# Fitting a minibinder to a DUF11 domain-containing protein

How do you get a small protein to grip a surface where charged and oily side chains lie side by side? Every contact competes with water, and has to repay the cost of displacing it. That is the problem posed by our target, a DUF11 domain-containing protein from Thermomonosporaceae.

Here is the target sequence, possibly one domain of the protein: MRTLTVTTLAAAGLLCLAPNAGATRAGSHLTVTGQASHLRPAVGEVETVRWTVTNTGDGHLDHVRLITSVPTGWTVKDGPGCTHVAANLRCELGGLDAGRRVSVDVPMVVRKPLGPVQLRAWAAGSVGRLNVPGPETAFQVIVVARR

And here is our starting minibinder, 72 residues long: QKPLSLEDQVKHDRIIVLGNKISKAGKNASKEDIKEFLQIYDELAKSDHPQNQELADDLKDFYKKFKKLLKQ

A model of the two together, with the target as the first chain:
Amino acid sequence: MRTLTVTTLAAAGLLCLAPNAGATRAGSHLTVTGQASHLRPAVGEVETVRWTVTNTGDGHLDHVRLITSVPTGWTVKDGPGCTHVAANLRCELGGLDAGRRVSVDVPMVVRKPLGPVQLRAWAAGSVGRLNVPGPETAFQVIVVARR
Amino acid sequence: QKPLSLEDQVKHDRIIVLGNKISKAGKNASKEDIKEFLQIYDELAKSDHPQNQELADDLKDFYKKFKKLLKQ
């Protein structure tokens, strides 16, 4: 049952004609930050990205989930209960009170090609049937040759 | 009632993130982001699942607007 959520997103999109009101409210409830274990991982090494989801709003969020892309060719090692969904992992993180945060570590075996790779994630939560999306976060690491 | 697959749940979350990002950027929106939005929309619209059809119906005006942005 997602009709109310879609209606709210549609209204927020239409409210962008009134400057920033809808987009600001939608972006103010969740943030995602990421930290890679290596900024220059070598092929064959394990790159662990810690994704931290913070509830920056003033109310409780249900069903907080983190979605992160897996770079082409990299393999996810066994870890926290995340599910592969196409080229992404989806990690169900549960409820998250205002001002609190939760982290998930995503260990991956680094593969070719060498050079820059984008690591990115986004999150969403729920208030009743309303989806509360957060903005996408991305950062770069540089894959280097096996040592 | 049949629950959404995990793949469809990710599509539902992703298309909303993209819609907000494109709307915020306006004329400066990434063509890649717009193409991804339109692709997910098409998948939802042709799905037999009522919740996918409902989301596509709710996003129809955004779909039309963003399609025009891509052609400019």

Every structure and binding effect we discuss is computed, not measured. At each step we make one change to the best design so far, which we call the reference. At the outset, the binder has no reliable placement on the target.

## 1. Glutamine 51 to leucine

If we change glutamine 51 to leucine, what we see is steady predicted binding. This makes a spot on the binder's third helix oilier, but neither version settles convincingly on the target, so we have no contacts to interpret. We keep the starting design.

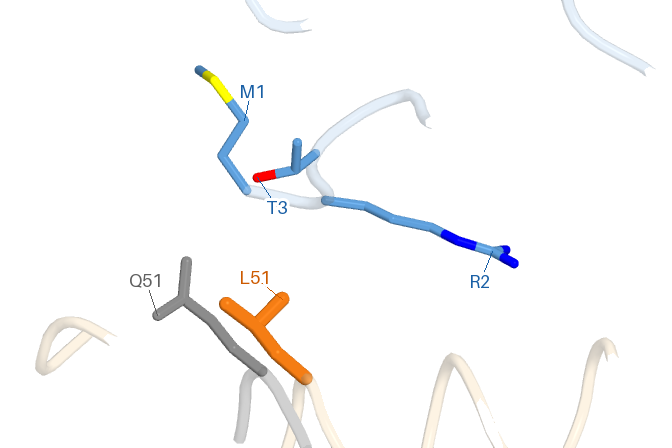
Glutamine 51 (gray, old) to leucine (orange, new), with target Met1, Arg2 and Thr3 in blue. Here and below, any dashes link polar atoms that lie close in one sampled model; the text goes by what most predictions agree on, which may be fewer bonds.

## 2. Serine 30 to alanine

When you change serine 30 to alanine, predicted affinity holds. We remove a hydroxyl from a binder loop, and the alanine finds no lasting partner on the target. Serine stays.

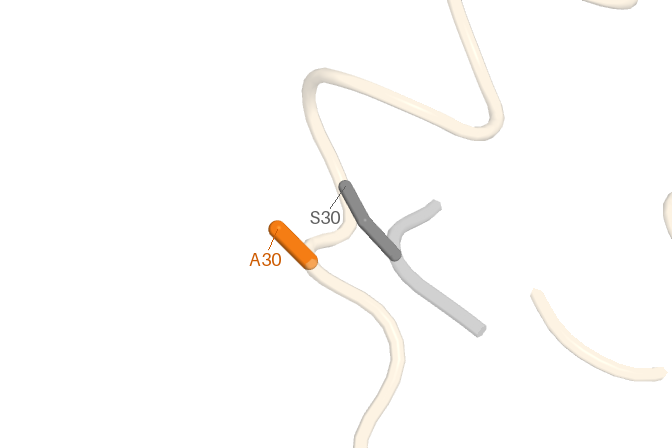
Serine 30 to alanine, with no target residue near enough to draw.

## 3. Leucine 55 to tyrosine

The outcome of leucine 55 to tyrosine is a predicted gain in binding. The binder now has a discernible placement, with Tyr55, on its third helix, grazing target Asn131. A ring tipped with a hydroxyl could suit that amide, although so faint a contact hardly explains the gain. We carry Tyr55 forward.

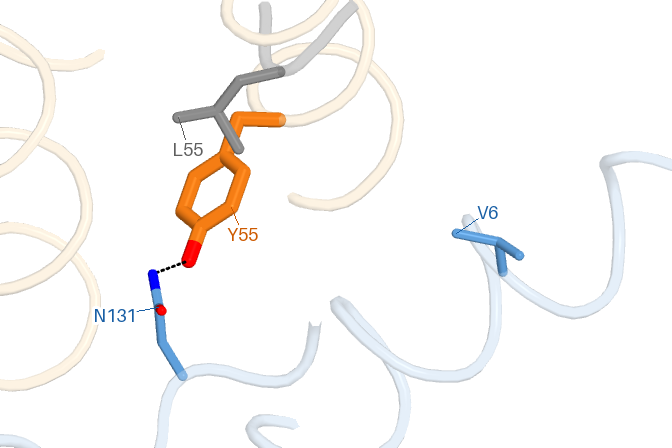
Leucine 55 to tyrosine, with target Val6 and Asn131.

## 4. Lysine 24 to serine

With lysine 24 changed to serine, the binder is predicted to perform on a par with the reference. It moves on the target, but neither side chain makes a stable contact from this first-helix position, so the charge seems to contribute little here. Lysine stays.

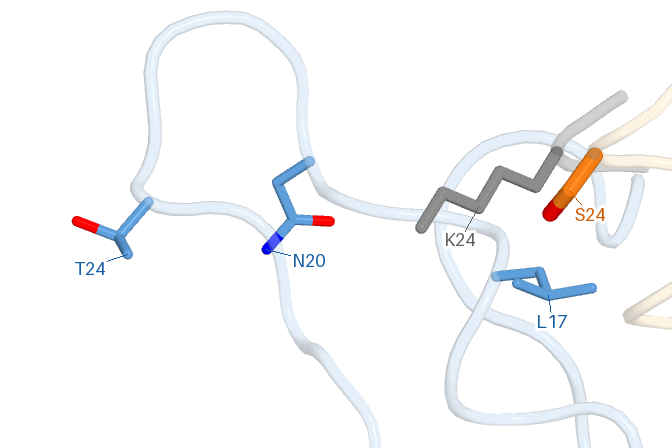
Lysine 24 to serine, with target Leu17, Asn20 and Thr24.

## 5. Glutamine 9 to glutamate

Now take glutamine 9 to glutamate. The predicted outcome is a gain of affinity. Gln9, on the binder's first helix, hydrogen-bonds to target Arg90. Glutamate has nearly the same reach but carries a negative charge, and as the binder readjusts, that contact becomes a salt bridge. Charge pairing is the likely benefit, and Glu9 joins the reference.

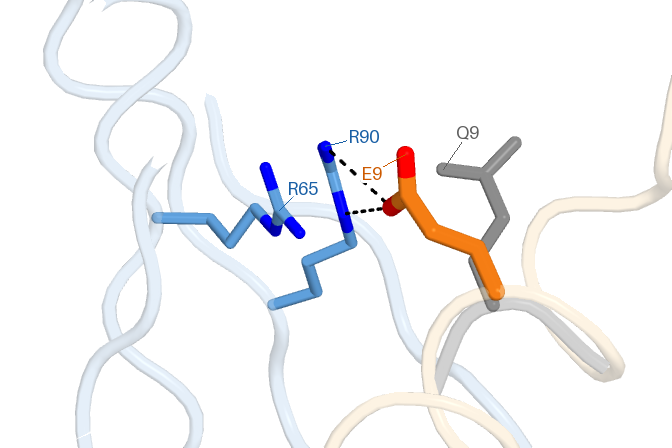
Glutamine 9 to glutamate, with target Arg65 and Arg90.

## 6. Arginine 14 to asparagine

By the prediction, arginine 14 to asparagine appears to compromise binding severely. Arg14, on the binder's first helix, does two jobs: it lies against target Trp122 and forms a salt bridge with target Glu136. These apparently outweigh the like charge of target Arg120 nearby. Short, neutral asparagine is poorly equipped for either job, and the binder can no longer be placed reliably. We keep arginine.

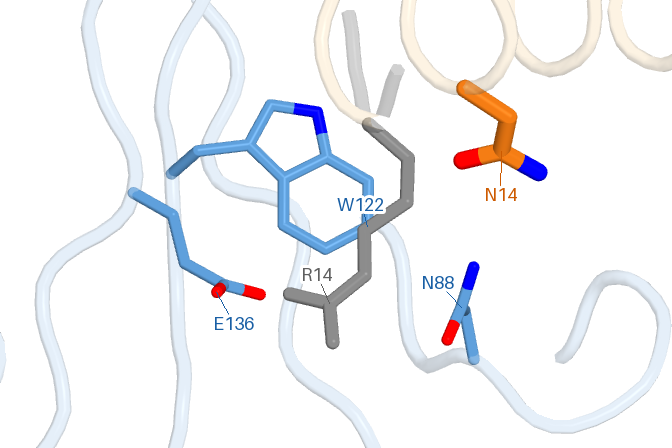
Arginine 14 to asparagine, with target Asn88, Trp122 and Glu136.

## 7. Asparagine 20 to tyrosine

If we change asparagine 20 to tyrosine, we see looser predicted binding. The binder's asparagine, on the first helix, has no consistent partner, whereas tyrosine rests against target Leu17. But the binder moves, and its Asp13 loses a hydrogen bond to target Asn131. Accommodating the ring may cost more than the new contact earns, so asparagine stays.

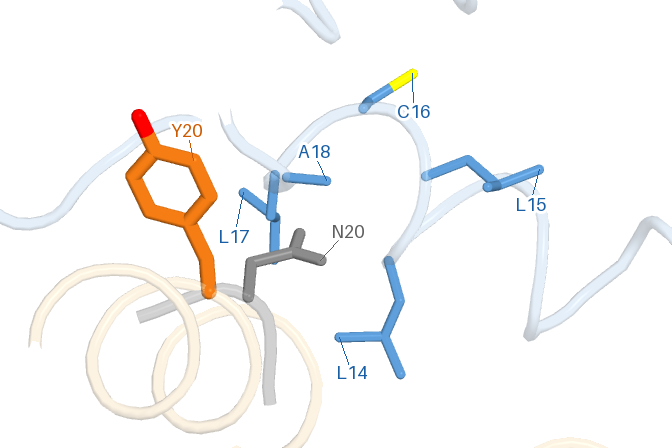
Asparagine 20 to tyrosine, with target Leu14 through Ala18.

## 8. Lysine 21 to glutamine

When you change lysine 21 to glutamine, predicted affinity falls. Lys21, on the binder's first helix, only brushes target Glu136. Glutamine hydrogen-bonds to that residue's backbone, and the repositioned binder brings its Val10 against target Trp122. Those added contacts do not explain a loss; perhaps a positive charge near the glutamate matters even without close pairing. We keep lysine.

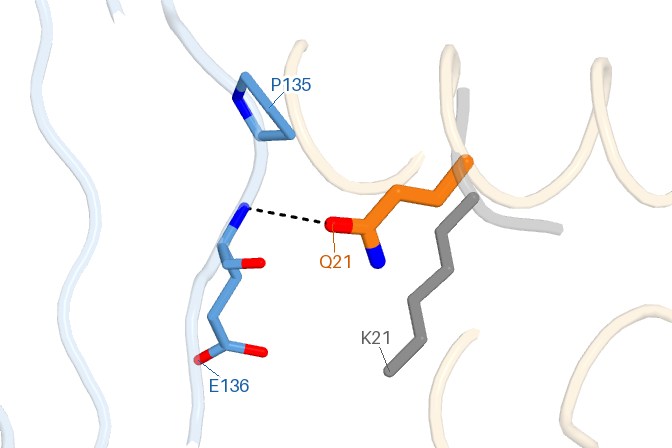
Lysine 21 to glutamine, with target Pro135 and Glu136.

## 9. Aspartate 13 to proline

The outcome of aspartate 13 to proline is a large predicted loss of binding. Binder Asp13 meets the target through a salt bridge to Arg65, packing against Ala124 and a hydrogen bond to Asn131. With proline, no dependable arrangement remains. Proline lacks the backbone hydrogen that helical bonding needs, so it probably distorts the first helix. We discard it.

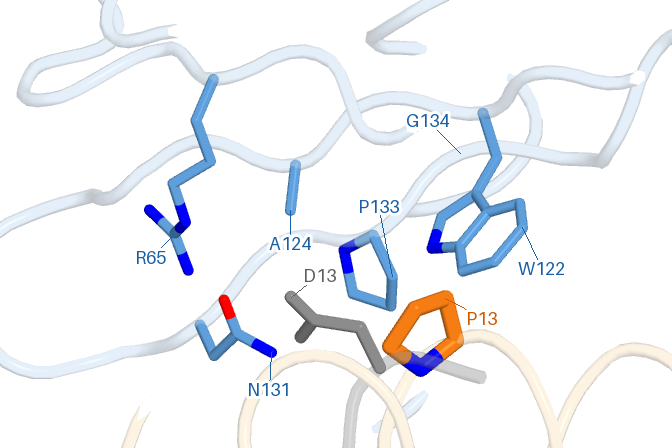
Aspartate 13 to proline, with target residues including Arg65, Ala124 and Asn131.

## 10. Phenylalanine 62 to glutamate

With phenylalanine 62 changed to glutamate, the binder is expected to perform about as well as the reference. From the third helix, the ring skims target Leu15, while glutamate skims target Leu14. As the binder moves, its Glu9 pairs with target Arg65, and its Glu54 and Asp58 meet target Asn20 and Pro19. Meanwhile, its Asp13 and Val17 let go of target Asn131 and Pro133. These exchanges may cancel, and phenylalanine stays.

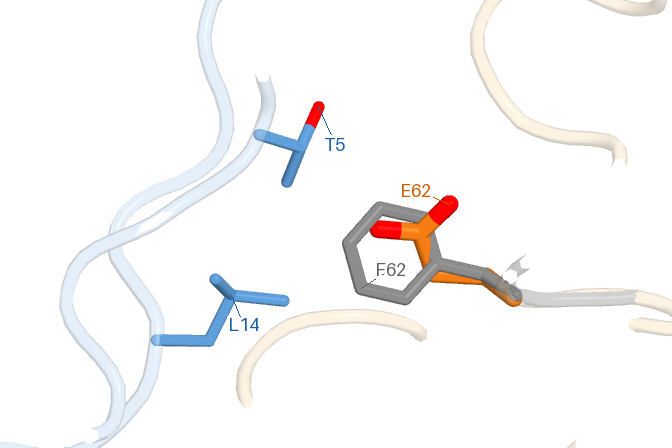
Phenylalanine 62 to glutamate, with target Thr5 and Leu14 and the old binder overlaid on the new placement.

## 11. Aspartate 13 to valine

Now take aspartate 13 to valine. The predicted outcome is a large gain of affinity. We give up this position's salt bridge to target Arg65 and hydrogen bond to target Asn131. Valine keeps the contact with target Ala124 and adds target Ile67, and the binder resettles so that its Glu9 pairs with Arg65.

Why might that help? An oily patch plausibly prefers a compact hydrocarbon to a carboxylate that must shed water, and the arginine still gets a partner. Proline is nonpolar too, but valine preserves the backbone hydrogen bonding. We carry Val13 forward.

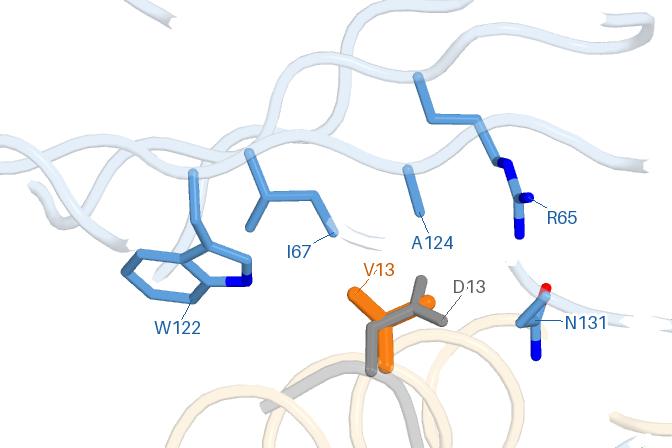
Aspartate 13 to valine, with target residues including Arg65, Ile67 and Ala124.

## 12. Glutamine 39 to lysine

By the prediction, glutamine 39 to lysine appears neutral. Neither side chain holds on to the target from the binder's second helix, which probably explains the indifference. A shift brings binder Val13 against target Asn131 without evident benefit, so glutamine stays.

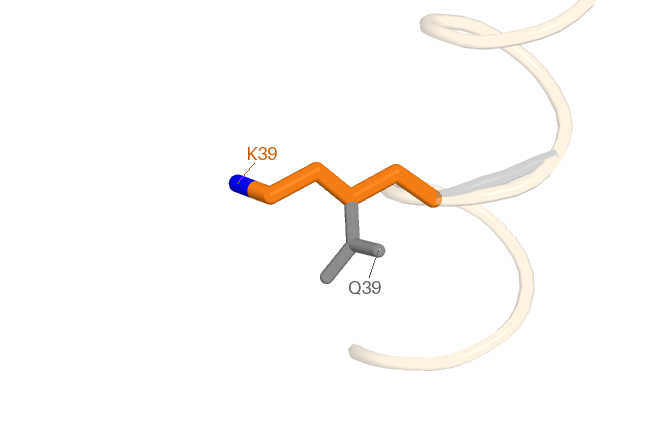
Glutamine 39 to lysine, with the old binder overlaid on the new placement and no target residue in drawing range.

## 13. Serine 30 to alanine

If we change serine 30 to alanine in the present reference, we again see steady predicted binding. Neither loop residue engages the target consistently, and binder Glu7 loses touch with target Val85 at no apparent cost. We keep serine.

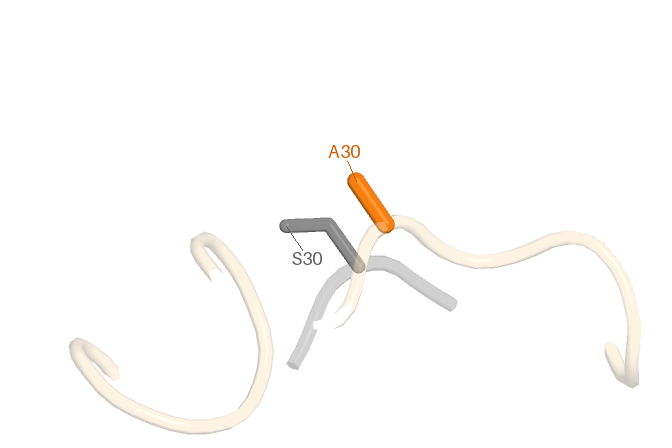
Serine 30 to alanine, with no target residue close enough to show.

## 14. Lysine 21 to phenylalanine

When you change lysine 21 to phenylalanine, predicted affinity falls. In this reference, binder Lys21 forms a salt bridge with target Glu136. The ring instead leans on target Arg25, Pro135 and Glu136. The binder shifts, its Leu6 and Asn20 reaching target Thr83 and Pro133 while its Phe62 leaves target Leu14. Both neutral replacements, glutamine and phenylalanine, fare worse, which suggests that the charge matters. Lysine stays.

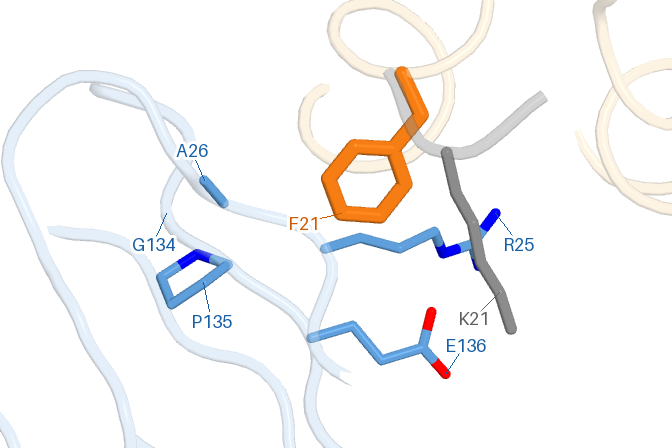
Lysine 21 to phenylalanine, with target residues including Arg25, Pro135 and Glu136.

## 15. Isoleucine 16 to alanine

The outcome of isoleucine 16 to alanine is no real change in predicted binding. Both first-helix side chains touch target Pro133, the smaller one with the binder repositioned. Binder Leu6 and Glu9 gain packing against target Thr83 and Arg65, and binder Glu54 pairs with target Arg129. In return, the binder loses its Lys21 salt bridge to target Glu136 and its Tyr55 hydrogen bond to target Asn131. It looks like an even trade, and isoleucine stays.

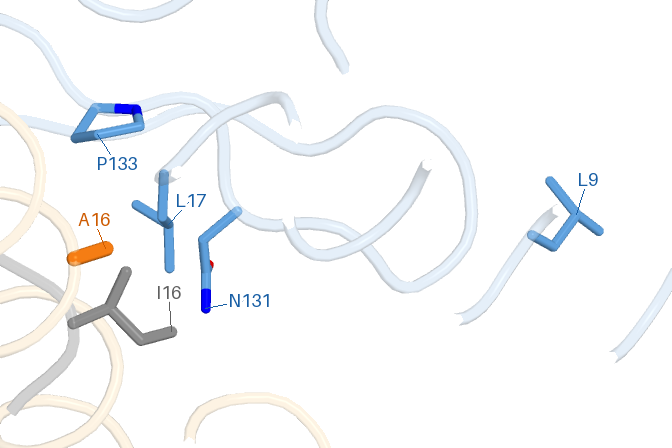
Isoleucine 16 to alanine, with target Leu9, Leu17, Asn131 and Pro133.

## 16. Phenylalanine 62 to leucine

With phenylalanine 62 changed to leucine, the binder is predicted to roughly match the reference. The ring rests on target Leu14, while leucine, after a shift, meets target Ala11. Binder Val13 gains contact with target Asn131, and binder Glu7 leaves target Val85. Since glutamate is also tolerated, this position seems undemanding. We keep phenylalanine.

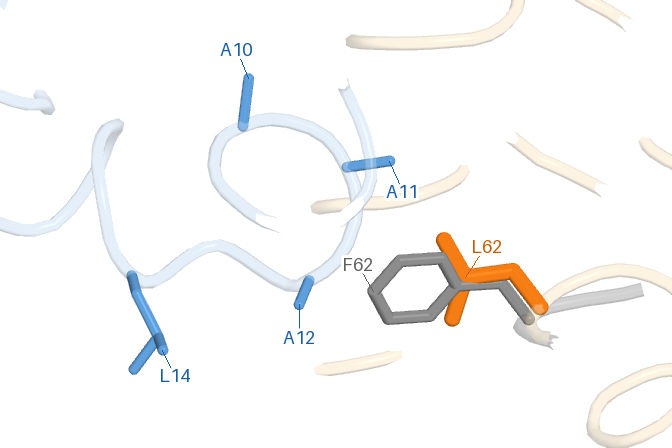
Phenylalanine 62 to leucine, with target Ala10, Ala11, Ala12 and Leu14.

## What this target asks of a binder

Our best design carries Tyr55, Glu9 and Val13. It has a confidently modelled interface and is predicted to bind far better than the start.

Here is its sequence: QKPLSLEDEVKHVRIIVLGNKISKAGKNASKEDIKEFLQIYDELAKSDHPQNQEYADDLKDFYKKFKKLLKQ

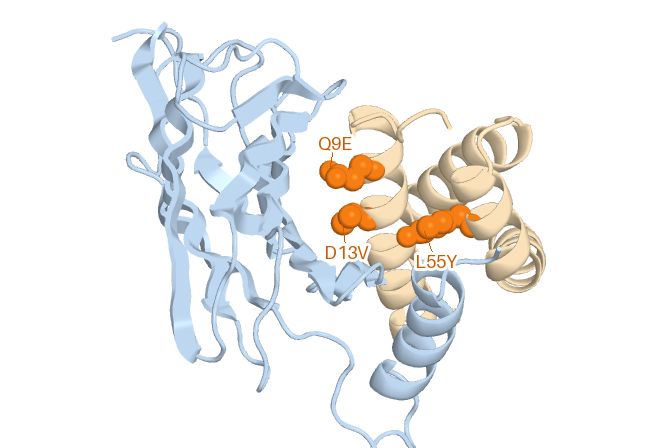
The whole final complex, with the target pale blue, the binder pale orange and the changed side chains as orange spheres.

The predictions favor a first helix with nonpolar contacts flanked by matching charges. At binder position 9, that means an acid for target Arg65 and Arg90. At 13, it means a compact hydrophobic side chain for target Ile67 and Ala124. At 14 and 21, it means long, positive side chains for target Glu136, with Arg14 also lying against target Trp122. Binder Val10 and Val17 add packing, though neither is varied here.

On the third helix, the predictions favor tyrosine over leucine at 55, where it ultimately hydrogen-bonds to target Asn131. Position 62 tolerates both replacements tried, and position 16, on the first helix, tolerates alanine.

They argue against proline at 13, a bulky ring at 20, and neutral replacements at 14 or 21. Above all, they favor matching each side chain to the chemistry it faces over simply adding contacts.